Side-chain replacements in a two-helix minibinder

The starting design was a 76-residue minibinder whose two helices lay across a Verrucomicrobiota protein containing an ABC-type transport auxiliary lipoprotein component domain.

Target sequence: MNRLPASRAASLLAVALTAAGCASYQLGPVNPAIPAGQAVEVGLFQNATPLPGLAESVNASIRRELQRDGTFALATADDGDVLLTGSIDTYRRSPVSFQPRDILTVRDFEVELITRVRAAEKATGQVLLDRELTGRTTVRLGGDLASAERQALPLLANDLAKQAVALLAEGGW

Starting binder sequence: SKEKEEEIDKEFMEASKKLQKEFLKYLKKEYEEHKKEHGGDYEKMKEFYLAMMEEYFAGFDKLDLEEGEKLKEANQ

Co-folded model of the target and the binder:
């Protein structure tokens, strides 16, 4: 009974499987990128500001930006690889310019949305990214400030979303 | 309810327009007084303007907080 045993074929298959599926451990202090093609699930964004609707606007903007960017897949159910969450902590207004000849007319002011963004590997809970981001846009101070701000909020959410997705795609956090 | 939220929104919009009108009146008065003492000093006039705008935005922040509390109560 002198057959090449199935153990040699199994060993060659095991070597091929380990070589093809060999998981590389991180070596040294490195901030690894989230692999391209991973599915990102956009989870809860807590709204600690008094402004209504910001969480929905930020969530929608991030989903839209993920699809536009294309580095990651957008998870459509609770089956993502990476869970992206956050906390919208502060809404701030700042004057943009001073015009001494026309002090009663401020043409623009800046609005900021300070948001902590967290990405975690869903299977393990390992935090991959935890950063504070600031979305910004300009609002004209004029006749109806409240209406102008409400029209600017989607632009503010879009700016924040572009930063968040770029940060995820770049990896160096 | 929707009817309650619309009423809260209308009150907020009216309060914000009133705040803006009253602030512009106040700013005009304070600017003329400050100009008498510090006219021609760009940095002092800029400091005055920024302080007045901070006061205006703080007033508007208070309106935002009041609306937010009313909306929370209406949804309970």
């Amino acid at each position: 009974m002198n057959r090449l045993p199935a153990s040699r074929a199994a060993s060659l298959l095991a070597v091929a499987l380990t070589a093809a599926g060999c998981a590389s451990y991180q070596l040294g202090p490195v901030n690894p990128a989230i692999p391209a093609g991973q599915a990102v699930e956009v989870g809860l964004f807590q709204n600690a500001t008094p402004l209504p609707g910001l969480a929905e606007s930020v969530n929608a903007s991030i989903r839209r930006e993920l699809q536009r960017d294309g580095t990651f897949a957008l998870a459509t159910a609770d089956d993502g690889d990476v869970l992206l969450t956050g906390s919208i902590d502060t809404y701030r207004r700042s004057p943009v310019s001073f015009q001494p000849r026309d002090i009663l007319t401020v043409r623009d002011f800046e609005v900021e949305l300070i948001t902590r963004v967290r990405a975690a590997e869903k299977a393990t809970g390992q935090v991959l990214l935890d950063r504070e981001l600031t979305g910004r846009t300009t609002v004209r101070l004029g006749g109806d400030l409240a209406s102008a701000e409400r029209q600017a909020l989607p632009l503010l959410a879009n700016d924040l979303a572009k930063q968040a997705v770029a940060l995820l795609a770049e990896g160096g956090w | 309810s929707k009817e309650k939220e619309e009423e809260i929104d209308k009150e907020f919009m009216e309060a914000s327009k009133k705040l803006q009108k009253e602030f512009l009146k106040y700013l005009k008065k304070e600017y003329e007084e400050h100009k008498k003492e510090h006219g021609g000093d760009y940095e002092k006039m800029k400091e005055f303007y920024l302080a007045m705008m901070e006061e205006y935005f703080a007033g508007f922040d208070k309106l935002d907080l009041e609306e937010g509390e009313k909306l929370k109560e209406a949804n309970q």

The binder's first helix ran past target A146, S147 and R150 toward the loop carrying I103 and L104. Its second helix returned over target F98, P95 and R93 and ended near P50 to P52. Binder D9 and E67 formed salt bridges with target R150, and binder D61 and D64 with target R93.

All structures and outcomes here reflected how a computer model saw the interface, and none was measured in a laboratory. Each mutant was made from and compared with the best design so far, called the parent sequence.

With L24Q, predicted binding was essentially unchanged. The binder's leucine had only grazed target L104, and glutamine made no lasting contact, so there was apparently little to lose.

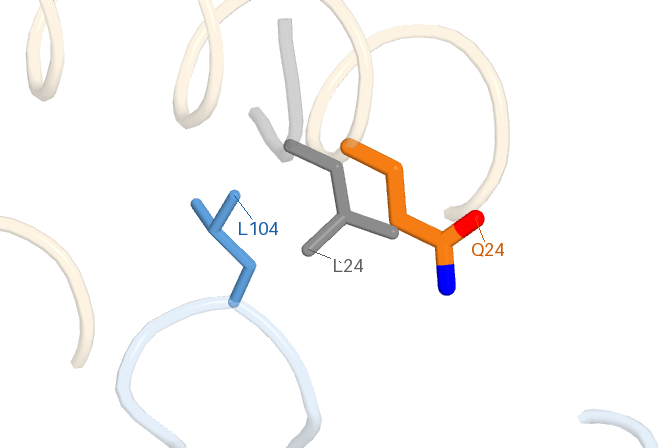
L24Q beside target L104, with the old side chain in gray, the new one in orange and the target in blue. Each close-up shows one of several predicted models, with close polar atoms joined by dashes; the text follows the consensus of the predictions, so the two can differ.

E67D scored about level with the parent sequence. The shorter aspartate lost the salt bridge to target R150, while binder L27 and Y31 adjusted their contacts along the target's F98 to L104 loop. That bridge seemed dispensable, as exposed charge pairs often are.

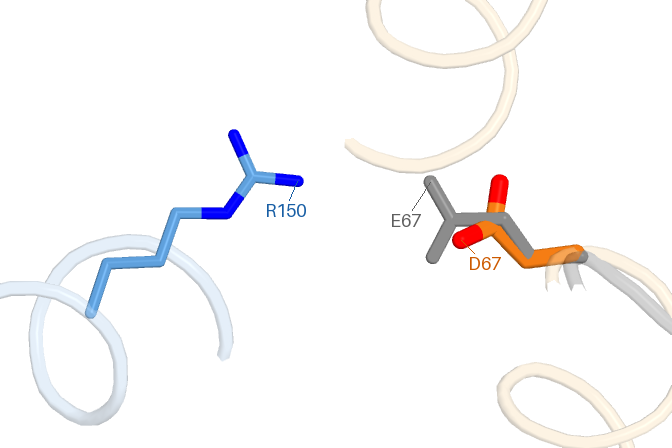
E67D with target R150.

Q20R together with M53N sent computed binding far down. Binder Q20 had skimmed target G142, G143 and L145, and M53 had rested against target P95 and V106. The mutant could not be placed reliably. Introducing a charge or making a hydrophobic contact polar could each have been costly, but the two were not separated.

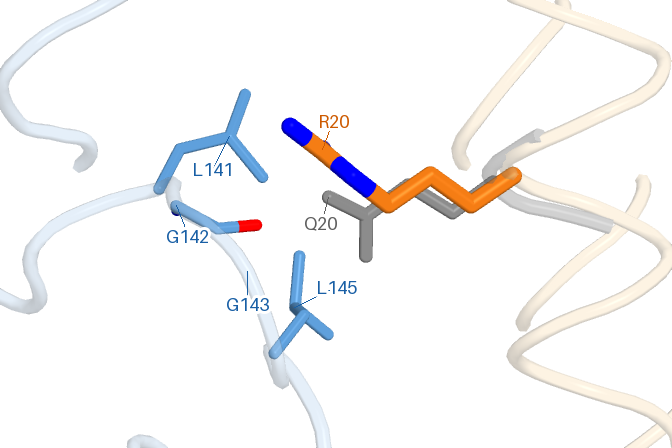
Q20R laid onto the earlier design's pose, near target L141, G142, G143 and L145.

The F57I mutant was expected to be a weaker binder. Isoleucine touched the same target residues as phenylalanine (R93, S94, P95 and F109), and binder M53 and Y56 also reached F109. The contacts alone did not explain the decline, though a flat ring may have fitted this surface better than a branched chain.

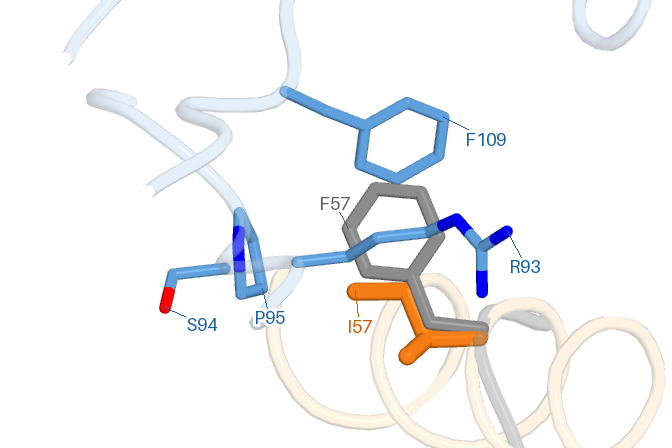
F57I among target R93, S94, P95 and F109.

D64E made no clear difference to predicted binding. Glutamate kept the salt bridge with target R93 and the contact with L51, but left P50 and approached the like-charged E149. New contacts from binder S16, Q20 and F57 may have offset those costs.

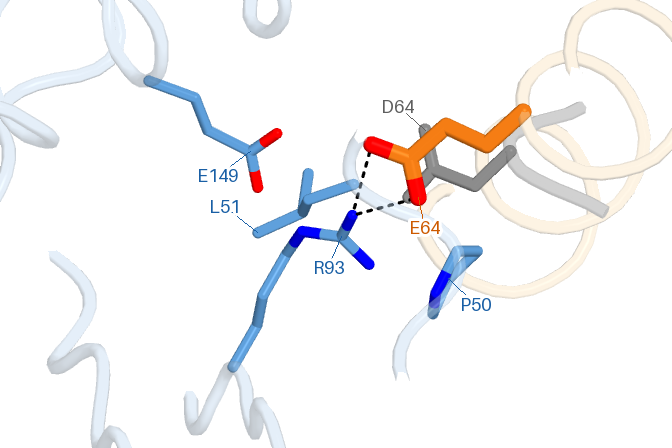
D64E with target P50, L51, R93 and E149.

M53F scored below the parent sequence. The ring kept target P95 but exchanged V106 for F109. Other contacts shifted too, with binder F48 leaving target I103 and F57 leaving S94. Flexible methionine probably fitted this space better than a bulky ring.

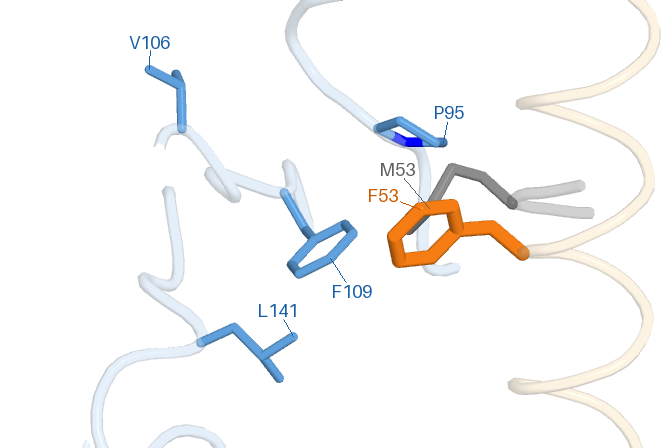
M53F with target P95, V106, F109 and L141.

Computed binding also went down with Y49F. Phenylalanine retained the contacts with target F98 and I103 and added V106, so lost packing was not the explanation. The missing hydroxyl suggested that a polar tip was useful beside this loop.

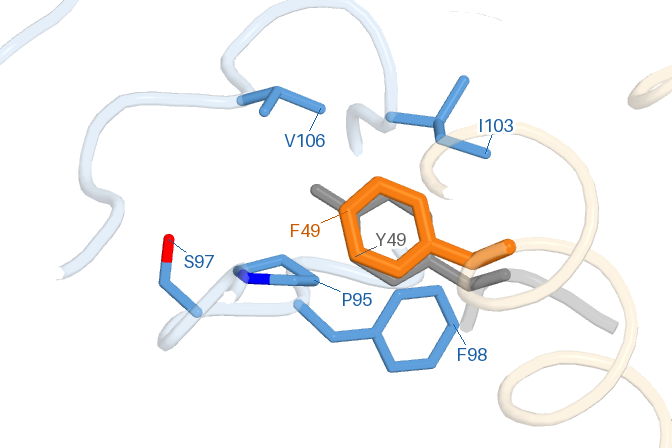
Y49F with target P95, S97, F98, I103 and V106.

When F57I was combined with D61Y, predicted binding was greatly reduced, and no dependable bound arrangement emerged. Both original side chains had engaged target R93, the ring by packing and the aspartate by charge. Since F57I alone had cost less, D61Y apparently added to the damage, at least in this combination.

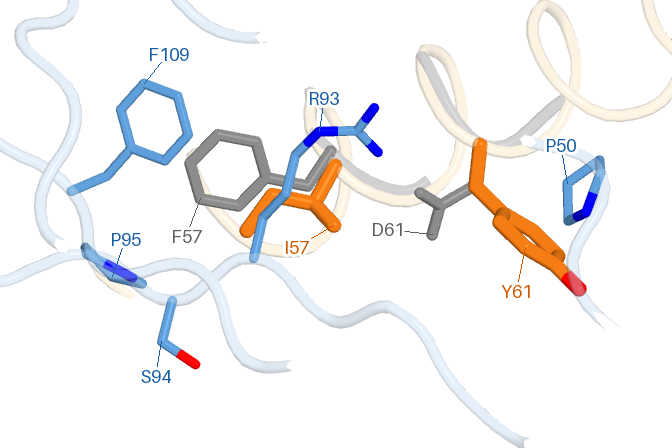
F57I and D61Y laid onto the earlier design's pose, near target P50, R93, S94, P95 and F109.

Q20M gave a mutant expected to bind more weakly. Methionine settled against target L141 and D144, but the binder's second helix lost contacts with target S94, L51 and R150. A nonpolar side chain may have been a poor partner for the backbone of this glycine-containing loop.

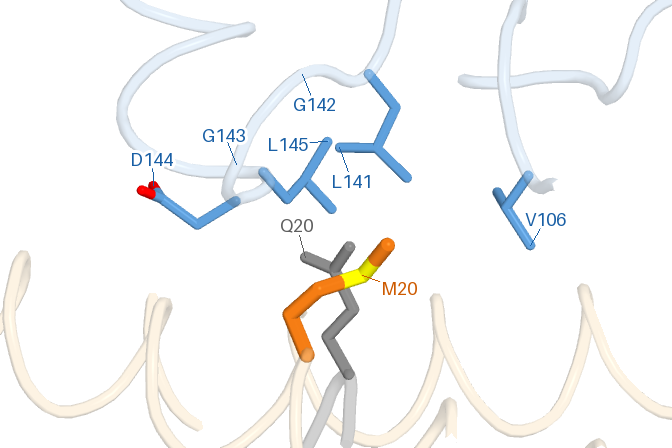
Q20M beside target V106 and L141 to L145.

F60Q scored above the parent sequence. Glutamine kept the contacts with target R93 and L145 and gave up A146. No added contact accounted for the gain, although a slimmer, polar side chain may have been more comfortable beside the charged arginine. F60Q was carried forward.

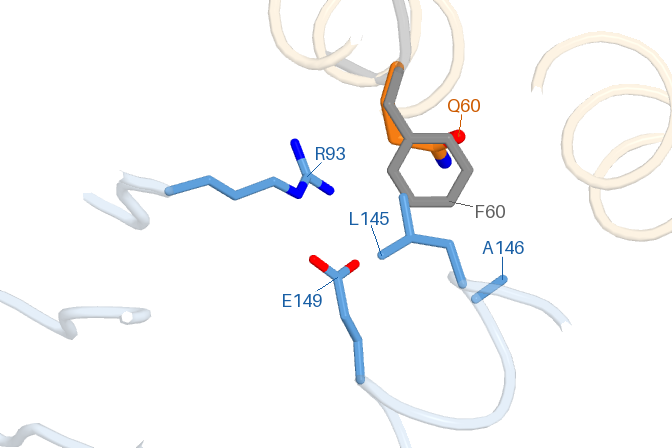
F60Q with target R93, L145, A146 and E149.

Predicted binding was improved by M45D. In the parent sequence, the methionine only brushed target F98, whereas aspartate lay against both F98 and I103. Binder F23 and L24 gained contacts with target V106 and T105, and Y49 formed a hydrogen bond to the T105 backbone. Aspartate is an unlikely partner for hydrophobic residues, so the benefit may have come from closer seating of the whole loop. M45D was kept alongside F60Q.

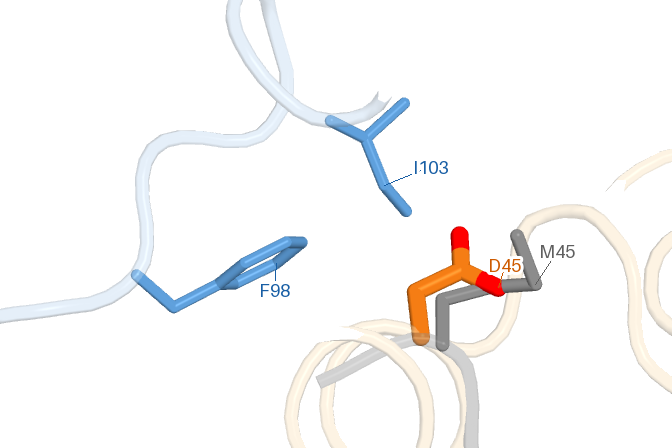
M45D with target F98 and I103.

With Q20L, computed binding went down. In the current parent sequence, the glutamine made hydrogen bonds to the backbone of target G143 and L145. Leucine could only lean against L141 and G143, and contacts with target L104 to V106 were lost elsewhere. As with methionine, a nonpolar replacement seemed unable to stand in for the amide.

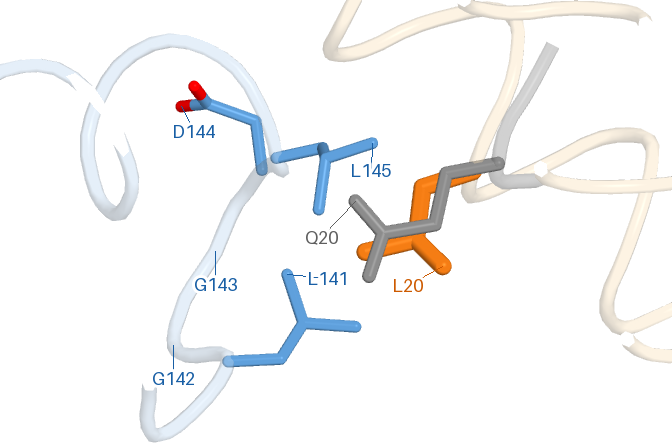
Q20L beside target L141 to L145.

The pair D61T and E67R left predicted binding about where it was. Threonine replaced the salt bridge to target R93 with a hydrogen bond. Arginine lay against target P52 but put a positive charge near R150, the glutamate's former partner. Neither bridge appeared essential, although opposing effects could have cancelled. The pair was not retained.

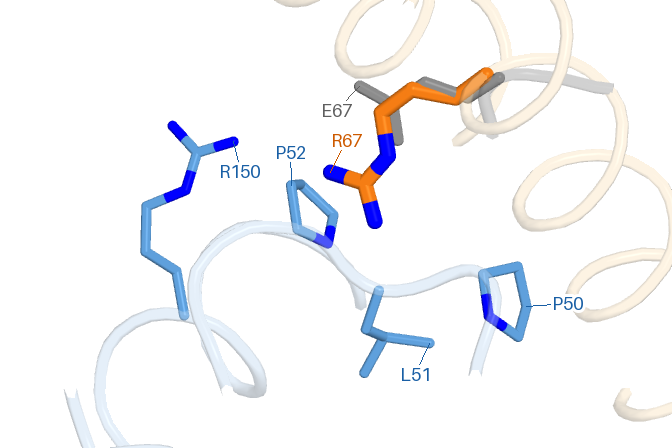
E67R with target P50, L51, P52 and R150.

Y49R scored much the same as the parent sequence, which stayed in place. Arginine preserved the packing with target F98 and I103 and the hydrogen bond to the T105 backbone, and added one to the D102 backbone. Taken with Y49F, this suggested that the position needed reach and a hydrogen-bond donor more than an aromatic ring.

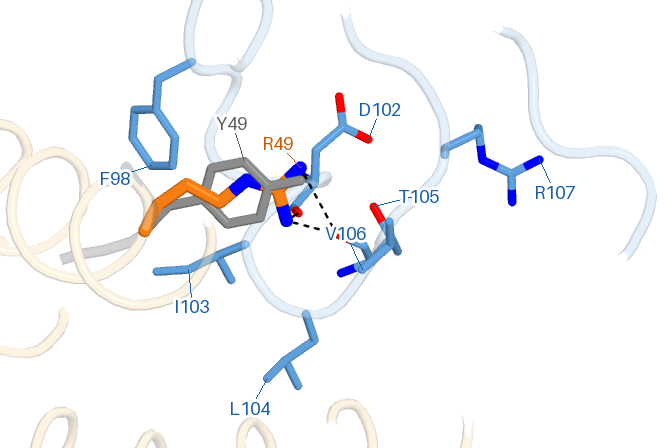
Y49R with target F98 and D102 to R107.

M13Y with G68Y was expected to be a far weaker binder. Binder M13 had nestled against target A146, S147 and R150, while G68 had just reached target P50. The prediction found no convincing way to dock the mutant. Either tyrosine might have crowded the interface, but neither was tested alone.

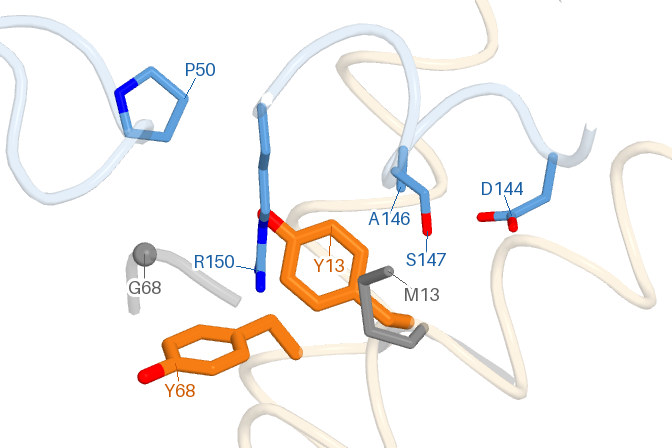
M13Y and G68Y laid onto the earlier design's pose, near target P50, D144, A146, S147 and R150.

For E54Y with E67R, computed binding went up. Tyrosine packed against target P95, which the glutamate had hardly reached. Arginine again traded the R150 salt bridge for contact with P52, and binder L24 and K28 lost their target contacts. Aromatic rings often pack well against proline, but without either single mutant the gain belonged to the pair. Both replacements were kept.

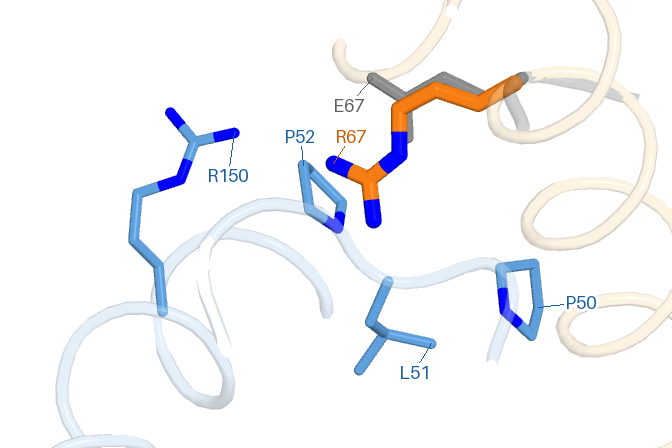
E67R with target P50, L51, P52 and R150.

The best design overall carried M45D, E54Y, F60Q and E67R. It scored far above the starting design, and its interface was predicted with confidence.

Final binder sequence: SKEKEEEIDKEFMEASKKLQKEFLKYLKKEYEEHKKEHGGDYEKDKEFYLAMMYEYFAGQDKLDLERGEKLKEANQ

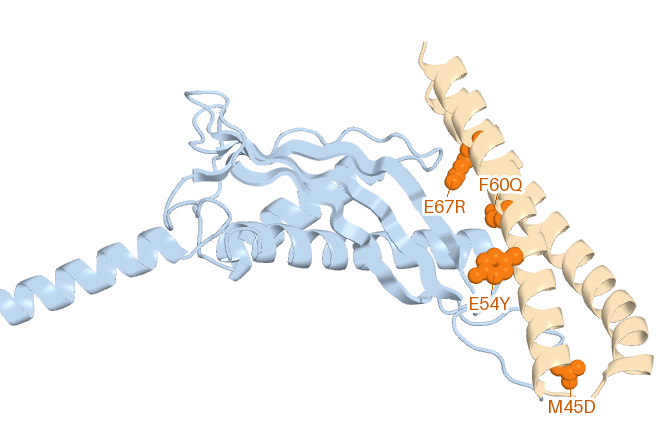
The final complex, with the target in pale blue, the binder in pale orange and the side chains that differ from the start as orange spheres.

For this target, the predictions favored a hydrophobic core over P95, V106 and F109, supplied by a flexible methionine at binder position 53 and phenylalanine at 57. Around it they favored polar groups that could meet exposed target backbone: glutamine at binder position 20, and tyrosine or arginine at 49. Glutamine at 60 and aspartate at 45 were preferred to the original hydrophobic residues, and tyrosine at 54 was favored in company with arginine at 67. Binder positions 24 and 67 were tolerant, and 64 accepted either acid.

The predictions argued against nonpolar side chains at binder position 20, a ring at 53, isoleucine at 57 and phenylalanine at 49. The largest computed losses came from the pairs Q20R with M53N, F57I with D61Y, and M13Y with G68Y. Across the series, the favored designs matched shape and polarity to the local surface, and extra contacts or salt bridges alone were a poor guide.